# A minibinder against 5-formyltetrahydrofolate cyclo-ligase

A tyrosine on a loop offers a binder both an aromatic face and a hydroxyl group. It lies at one side of this site on 5-formyltetrahydrofolate cyclo-ligase from an unclassified Candidatus Omnitrophota, alongside charged loops and a helix rich in lysine and arginine. All structures here are predictions, and every binding outcome is computed from them, not measured.

Target sequence: MRKTKGQIRKEILDKLNTQNREEILKKSETIKKKLFSLPEFKRAKFVMFYASQDREVNTEEMIDEAIKMGKKVALPCCSSLKTIVSKEITDRHRDLEKGTYGISEPRKCQKNIQPDKIDLIVVPGIAFDRKNRRIGRGKGYYDRFLGRLSRNKCSVGLAFDFQIVENLPKDSHDIPVSKVITNLTVQTR

Starting binder, 63 residues: MSRSFSPGMTPRERMKEEILDLLRRAKNYTEIFGSENPSEETDKLVDSIMIKLYRLKEKVEAL

Predicted structure:
């Protein structure tokens, strides 16, 4: 019997809840080292990250270190049109505010960045499969955003090892990411 | 017992973390429900629940 997207989301979110903060940060540090070692990341001048929340792979140190290295950094915020708008930040503590449900997002005054300016995008997901297809929280924001990127842009999903599944359901036609990094592996499309 | 706790955590701190975990699970399941049952009515309900869960989480964290 094939699992639905909802069943996969529930199972993976339950597994995420079994990790304490120390485990999350240790694995996130390993994932950061793998990300920062990619040639695509080293070449990227403008990187978009997500602002991590809850038990997902933590991006706080990744953002801070990318800024310190002199890279330009953008983070998402959702517009009233249910789309992602990328905004540049230069200081994670100063330039972010709490948005809907307490999710950190760039302040409204931050500069909007057109997608073609971004060299590499770090993408969240609840699960990824062996073909780098992704399911998120179900609103399609990242799928629409990824569809707007030219195909020469590098997209990198971050996940813990247990977030990799064999195959996502047939009704998923999300744009696969270029790479998925876990605490164990780098999976290239 | 589905998660590990940091060494040296007091019983009060452990209970606080258990409450936060329940709120997080409620948030996650509410999001899944909304994703699988899209409608204007459901979206308003889900939004209302998500705001309340966030407020409760903040109150528990302040304890």
């Amino acid at each position: 019997m094939r699992k639905t997207k909802g069943q996969i989301r529930k199972e993976i979110l339950d597994k995420l809840n079994t990790q304490n903060r120390e485990e999350i940060l240790k694995k996130s540090e390993t994932i950061k080292k793998k990300l920062f070692s990619l040639p695509e990341f080293k070449r990227a001048k403008f990187v978009m990250f997500y602002a991590s929340q809850d038990r997902e792979v933590n991006t706080e140190e990744m953002i801070d270190e990318a800024i310190k290295m002199g890279k330009k950094v953008a983070l998402p915020c959702c517009s009233s049109l249910k789309t992602i708008v990328s905004k540049e930040i230069t200081d994670r503590h100063r330039d972010l505010e709490k948005g809907t449900y307490g999710i950190s997002e760039p302040r409204k005054c931050q500069k909007n960045i057109q997608p073609d300016k971004i060299d590499l995008i770090v993408v969240p997901g609840i699960a990824f499969d062996r073909k780098n297809r992704r399911i998120g929280r179900g609103k399609g924001y990242y799928d629409r955003f990824l569809g707007r990127l030219s195909r020469n842009k590098c997209s990198v999903g971050l996940a813990f090892d247990f977030q990799i599944v064999e195959n996502l359901p047939k009704d998923s036609h999300d744009i696969p990411v270029s790479k998925v990094i876990t605490n164990l592996t780098v999976q290239t499309r | 017992m589905s998660r590990s706790f940091s060494p040296g955590m007091t019983p009060r701190e452990r209970m606080k973390e258990e409450i936060l975990d329940l709120l997080r699970r409620a948030k996650n399941y509410t999001e899944i429900f909304g994703s699988e049952n899209p409608s204007e009515e459901t979206d308003k309900l889900v939004d209302s629940i998500m705001i309340k869960l966030y407020r409760l989480k903040e109150k528990v964290e302040a304890l």

The binder's first helix meets the target's helix and charged loops, while its second gathers around the target's Tyr101. Each trial makes substitutions in the template, meaning the best binder so far.

## Trial 1: Tyrosine in place of Lys27, glutamine in place of Ser35, aspartate in place of Glu58

Our model estimates that these substitutions diminish binding. Tyr27 rests on target Tyr101 but gives up the lysine's salt bridge to target Asp54. Gln35 adds hydrogen bonds to the target's Arg9 and Arg137 backbone, and Asp58 makes no lasting contact. Binder Glu36 also loses its hydrogen bond to the backbone of target Gly6. No single cause can be isolated, and the template stays.

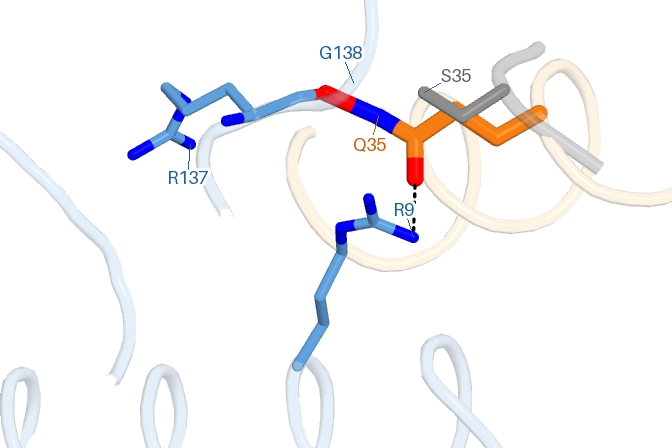
Glutamine (new, orange) in place of Ser35 (old, gray), with target Arg9, Arg137 and Gly138 (blue). Only one of the repeated predictions is pictured each time, with dashes for its possible hydrogen bonds; the text follows the consensus of the predictions, so the two can differ.

## Trial 2: Histidine in place of Asp47

There is reason to expect that histidine makes binding stronger. Both side chains pack against target Tyr101 and hydrogen-bond to it, so the contacts alone do not explain the gain. A mostly neutral ring may suit an aromatic neighbor better than a carboxylate does. His47 joins the template.

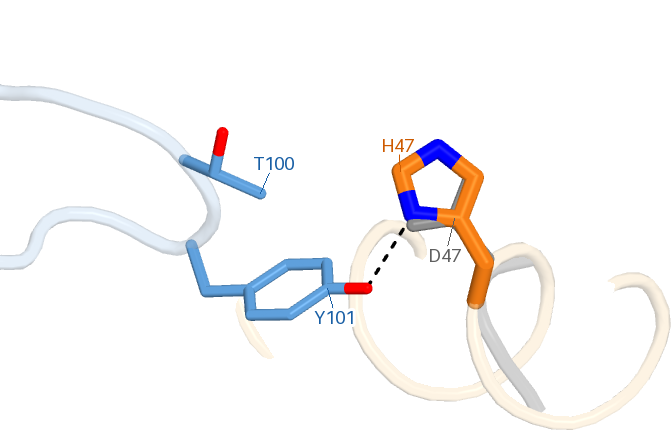
Histidine in place of Asp47, with target Thr100 and Tyr101.

## Trial 3: Isoleucine in place of Ser4, aspartate in place of Glu31, glycine in place of Glu36

This variant is predicted to bind far more loosely, and it cannot be placed reliably on the target. In the template, Ser4 hydrogen-bonds to target Asn20, Glu31 pairs with target Arg137, and Glu36 engages the target's Arg9 and Gly6 backbone. The substitutions remove or shorten all these polar side chains, and none is kept.

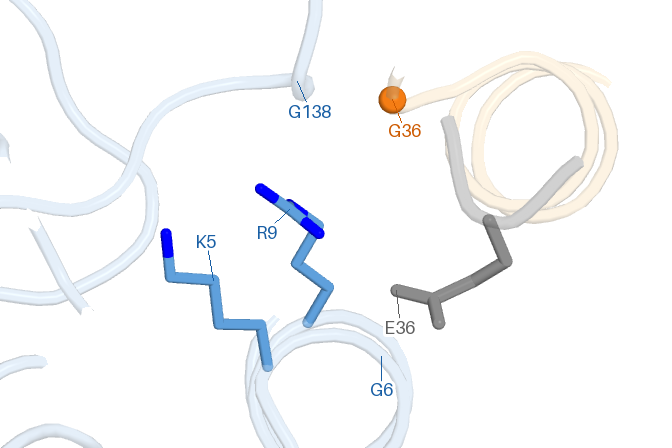
Glycine in place of Glu36, laid onto the template's pose, with target Lys5, Gly6, Arg9 and Gly138.

## Trial 4: Aspartate in place of Glu36

Our model estimates that aspartate greatly diminishes binding. It retains the salt bridge to target Arg9 but loses the hydrogen bond to the backbone of target Gly6, and binder Tyr29 stops packing on target Lys10 and Asp14. Charge alone seems insufficient without glutamate's extra methylene of reach. Glu36 stays.

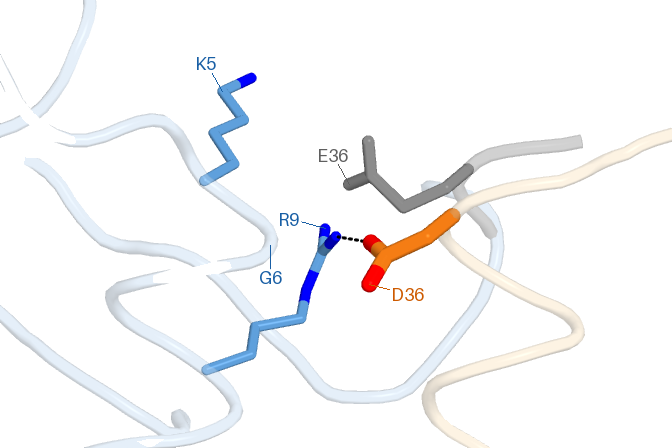
Aspartate in place of Glu36, with target Lys5, Gly6 and Arg9.

## Trial 5: Tyrosine in place of Arg3, glutamine in place of Ile32, tyrosine in place of Glu36

There is reason to expect much weaker binding from this combination, which yields no trustworthy pose. Arg3 only grazes the target, but Ile32 packs against target Arg9, Lys10 and Leu13, next to the Glu36 contacts. Disturbing both helix positions is a plausible, unproven cause. The template is unchanged.

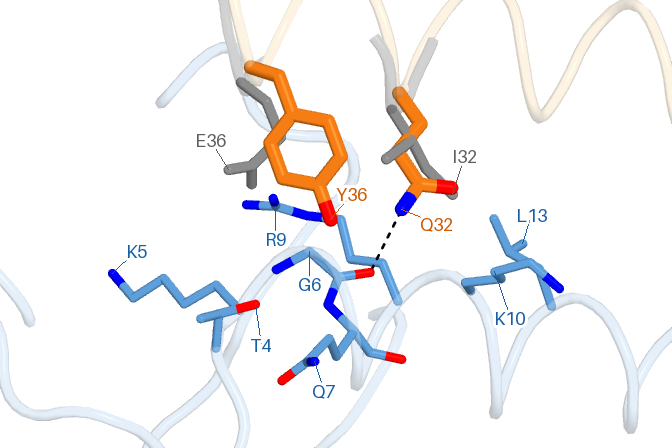
Glutamine in place of Ile32 and tyrosine in place of Glu36, with target Thr4 through Gln7, Arg9, Lys10 and Leu13.

## Trial 6: Serine in place of Asp21

With serine here, the binder is predicted to hold the target more tightly. Aspartate merely brushes target Asn17, whereas serine hydrogen-bonds to it through both side chain and backbone. A small hydroxyl, able to donate or accept, probably fits the amide better. Binder Glu17 also gains a salt bridge to target Arg55. Ser21 is carried forward.

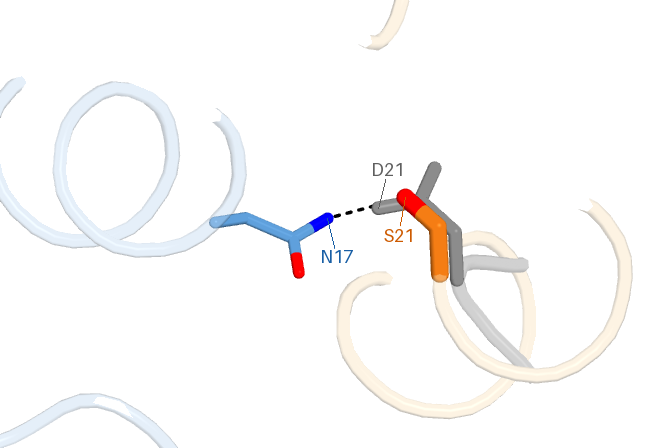
Serine in place of Asp21, with target Asn17.

## Trial 7: Isoleucine in place of Asn28

Our model estimates that isoleucine sharply diminishes binding. It packs on target Leu13 just as asparagine does, but binder Ser21, Tyr29 and Ile32 each lose contact with part of the target helix. The branched, nonpolar side chain may unsettle its neighbors. Asn28 stays.

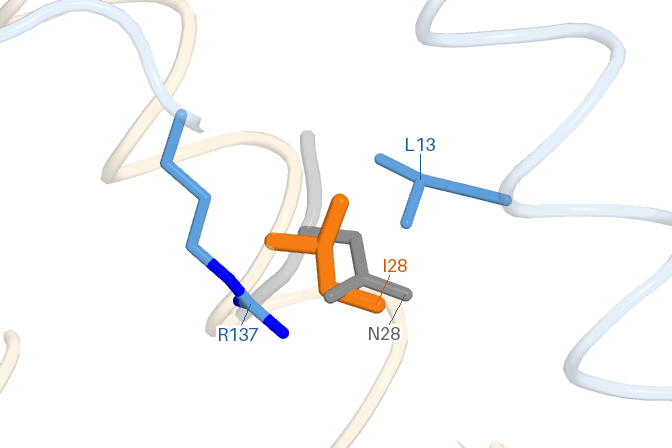
Isoleucine in place of Asn28, with target Leu13 and Arg137.

## Trial 8: Leucine in place of Ser2, serine in place of Arg3, leucine in place of Ser4

There is reason to expect that these substitutions make binding stronger. The old residues touch the target lightly at most. Now Leu2 nestles against target Lys15, Thr18, Gln19 and Phe162, while Ser3 and Leu4 form backbone-to-backbone hydrogen bonds with target Asn20 and Thr18, respectively. A nonpolar anchor and paired backbones probably secure the loop, though the credit cannot be divided. All three enter the template.

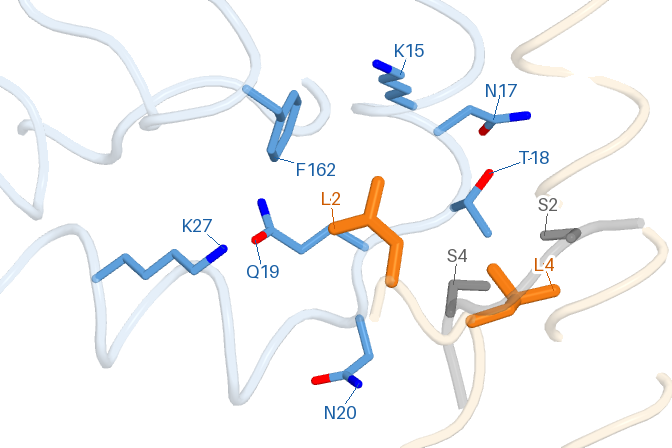
Leucines in place of Ser2 and Ser4, the old binder laid onto the new pose, with target Lys15, Asn17 through Asn20, Lys27 and Phe162.

## Trial 9: Alanine in place of Ile32

The alanine variant is predicted to bind more loosely. Isoleucine lies against target Leu13, Arg9 and Lys10, whose long side chains offer hydrocarbon surface even where their tips are charged. Alanine makes no sustained contact, presumably because a methyl group is too short. Ile32 stays.

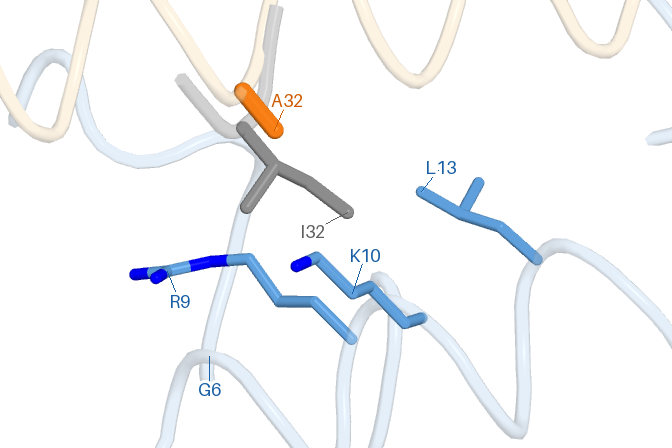
Alanine in place of Ile32, with target Gly6, Arg9, Lys10 and Leu13.

## Trial 10: Serine in place of Asn28

Our model estimates that serine diminishes binding. It still touches target Leu13 and adds a hydrogen bond to target Asn17, but binder Ser21 loses its bonds to that same residue. The new bond may come at the expense of better ones. The template keeps Asn28.

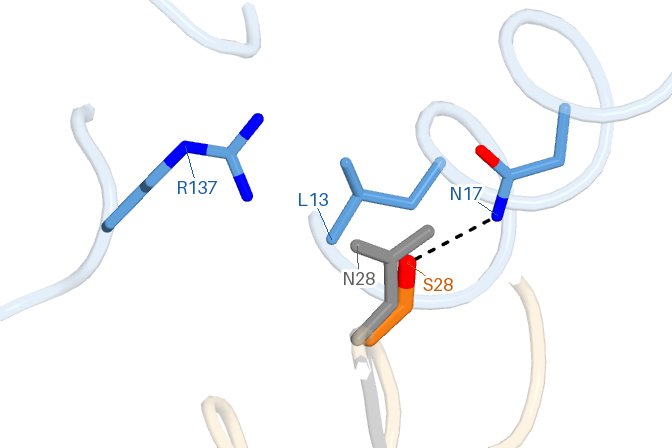
Serine in place of Asn28, with target Leu13, Asn17 and Arg137.

## Trial 11: Histidine in place of Asn28, glutamine in place of Tyr54, lysine in place of Glu58

There is reason to expect that this set makes binding much weaker. His28 still meets target Leu13, and position 58 remains without a stable partner. Gln54 keeps contact with target Tyr101 but loses the tyrosine's packing on target Gly102. Either the missing ring at 54 or the added bulk at 28 could be responsible, and the set is dropped.

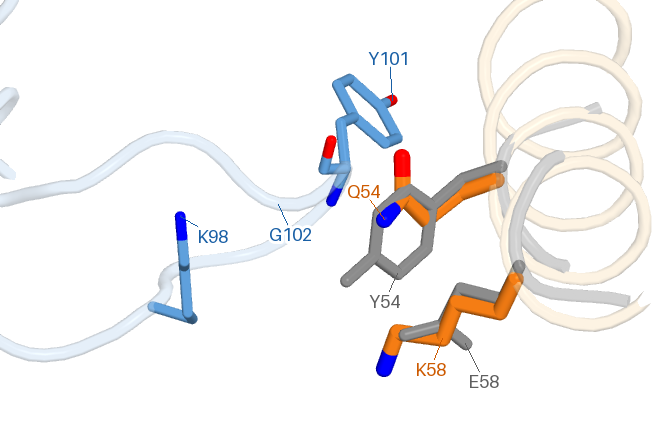
Glutamine in place of Tyr54 and lysine in place of Glu58, with target Lys98, Tyr101 and Gly102.

## Trial 12: Leucine in place of Ile51

The leucine variant is predicted to bind about as well as the template. Both isomers pack on target Tyr101, which suggests that the position of the branch matters little. Ile51 stays.

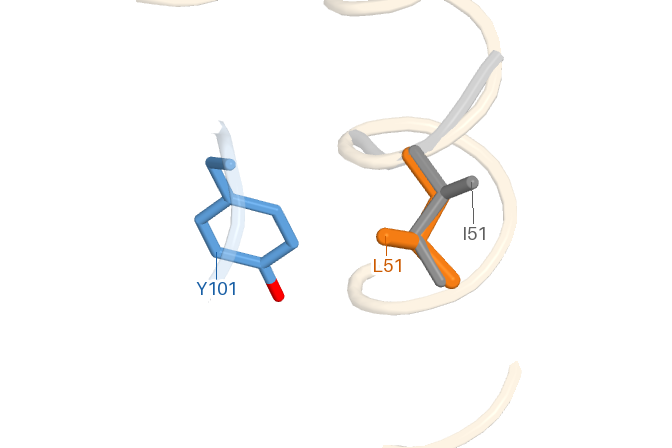
Leucine in place of Ile51, with target Tyr101.

## Trial 13: Tyrosine in place of Ile51

Our model estimates that tyrosine leaves binding essentially unchanged. It too packs on target Tyr101, and finds no further partner. The position apparently has room for a ring without rewarding it, and the template stands.

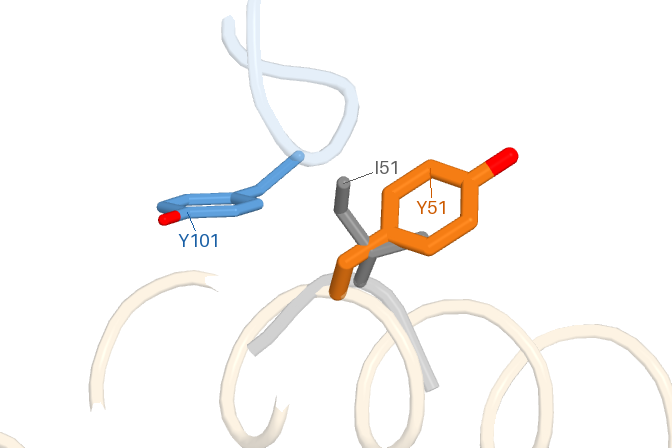
Tyrosine in place of Ile51, with target Tyr101.

## Trial 14: Methionine in place of Ile32

There is reason to expect that methionine makes binding neither stronger nor weaker. It preserves the packing on target Arg9, Lys10 and Leu13, so sufficient nonpolar bulk seems to count for more than exact shape. Ile32 is retained.

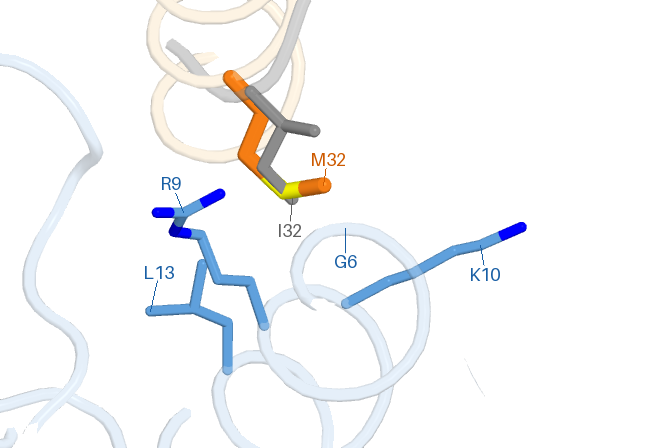
Methionine in place of Ile32, with target Gly6, Arg9, Lys10 and Leu13.

## Trial 15: Lysine in place of Arg24

With lysine, the binder is predicted to hold the target more loosely. Arginine hydrogen-bonds to the side chain and backbone of target Asn17, while lying near the like-charged target Arg55. Lysine trades those bonds for a salt bridge to target Asp54, and binder Ile32 loses touch with target Leu13. The guanidinium's hydrogen bonds appear to be worth more than the new charge pair. Arg24 stays.

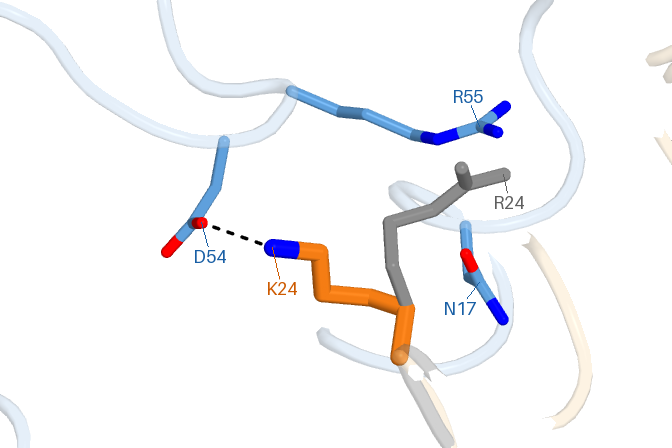
Lysine in place of Arg24, with target Asn17, Asp54 and Arg55.

## Trial 16: Leucine in place of Asn28

Our model estimates that leucine greatly diminishes binding. Packing on target Leu13 persists, while binder Tyr29 stops packing on target Asp14, as it does with isoleucine at 28. These contacts hardly explain so large a drop, but the position seems to prefer a compact polar group. Asn28 remains.

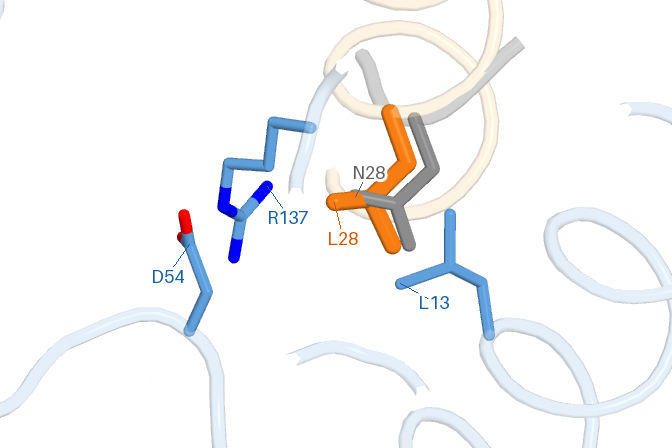
Leucine in place of Asn28, with target Leu13, Asp54 and Arg137.

## Trial 17: Lysine in place of Leu2, glutamate in place of Phe5, aspartate in place of Glu31

There is reason to expect weaker binding from these substitutions. Lys2 leaves the patch around target Phe162, Glu5 loses the backbone hydrogen bond to target Asn20, and binder Leu4 no longer pairs with target Thr18. Asp31 keeps the salt bridge to target Arg137, so release of the loop is the likelier cause. None is adopted.

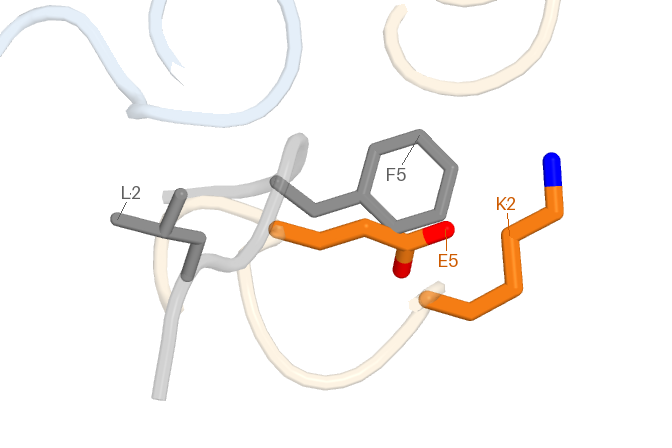
Lysine in place of Leu2 and glutamate in place of Phe5, the old binder laid onto the new pose, with no target residue near enough to draw.

## Trial 18: Glutamine in place of Ile32, threonine in place of Ser35, methionine in place of Ile51

This variant is predicted to bind more loosely. Gln32 exchanges the packing on target Arg9, Lys10 and Leu13 for a hydrogen bond to the backbone of target Gly6. Thr35 stays against target Gly138 and bonds to the backbone of target Arg137, while Met51 still meets target Tyr101. The lost packing is the probable cost, echoing alanine at 32. The template stays.

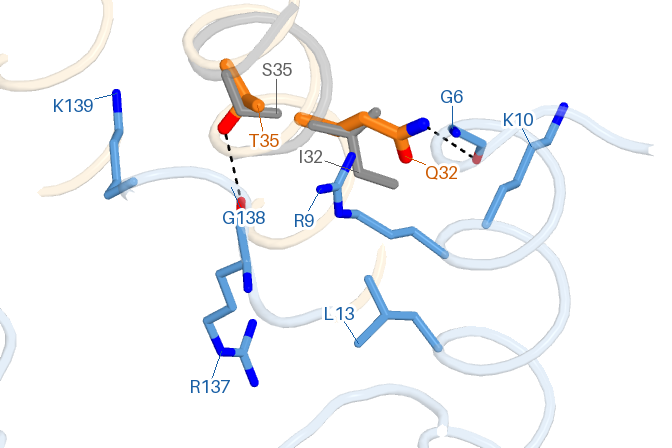
Glutamine in place of Ile32 and threonine in place of Ser35, with target Gly6, Arg9, Lys10, Leu13, Arg137, Gly138 and Lys139.

## The resulting binder

The best design comes from trial 8 and carries Leu2, Ser3, Leu4, Ser21 and His47. Its interface is modelled with confidence, and it is predicted to bind far better than the starting binder.

Final sequence: MLSLFSPGMTPRERMKEEILSLLRRAKNYTEIFGSENPSEETDKLVHSIMIKLYRLKEKVEAL

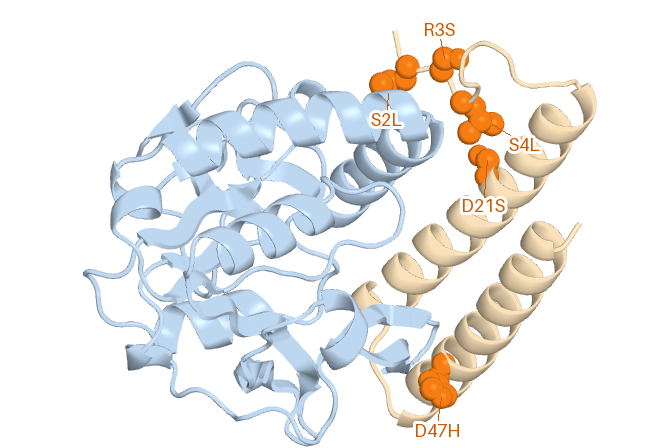
The final complex, with the target pale blue, the binder pale orange and side chains that differ from the start as orange spheres.

## What the target wants

Along the binder's first helix, the predictions favor a long acid at 36 to reach target Gly6, and isoleucine or methionine at 32 against target Arg9, Lys10 and Leu13. They favor asparagine at 28, with Ser21 and Arg24 hydrogen-bonding to target Asn17. Binder Tyr29 meets target Asp14, and Lys27 and Glu31 pair with target Asp54 and Arg137, though none of these is tested alone.

In the N-terminal loop, the favored arrangement is a leucine at 2 beside target Phe162, followed by backbone bonds to target Thr18 and Asn20. Around target Tyr101, histidine is preferred to aspartate at binder position 47, Met50 and Tyr54 supply packing, and position 51 accepts varied hydrophobic side chains.

The predictions argue against shortening Glu36, shrinking Ile32, putting lysine at 24, or placing leucine, isoleucine or serine at 28. More tentatively, they disfavor a polar residue at 32 and charges at 2 and 5.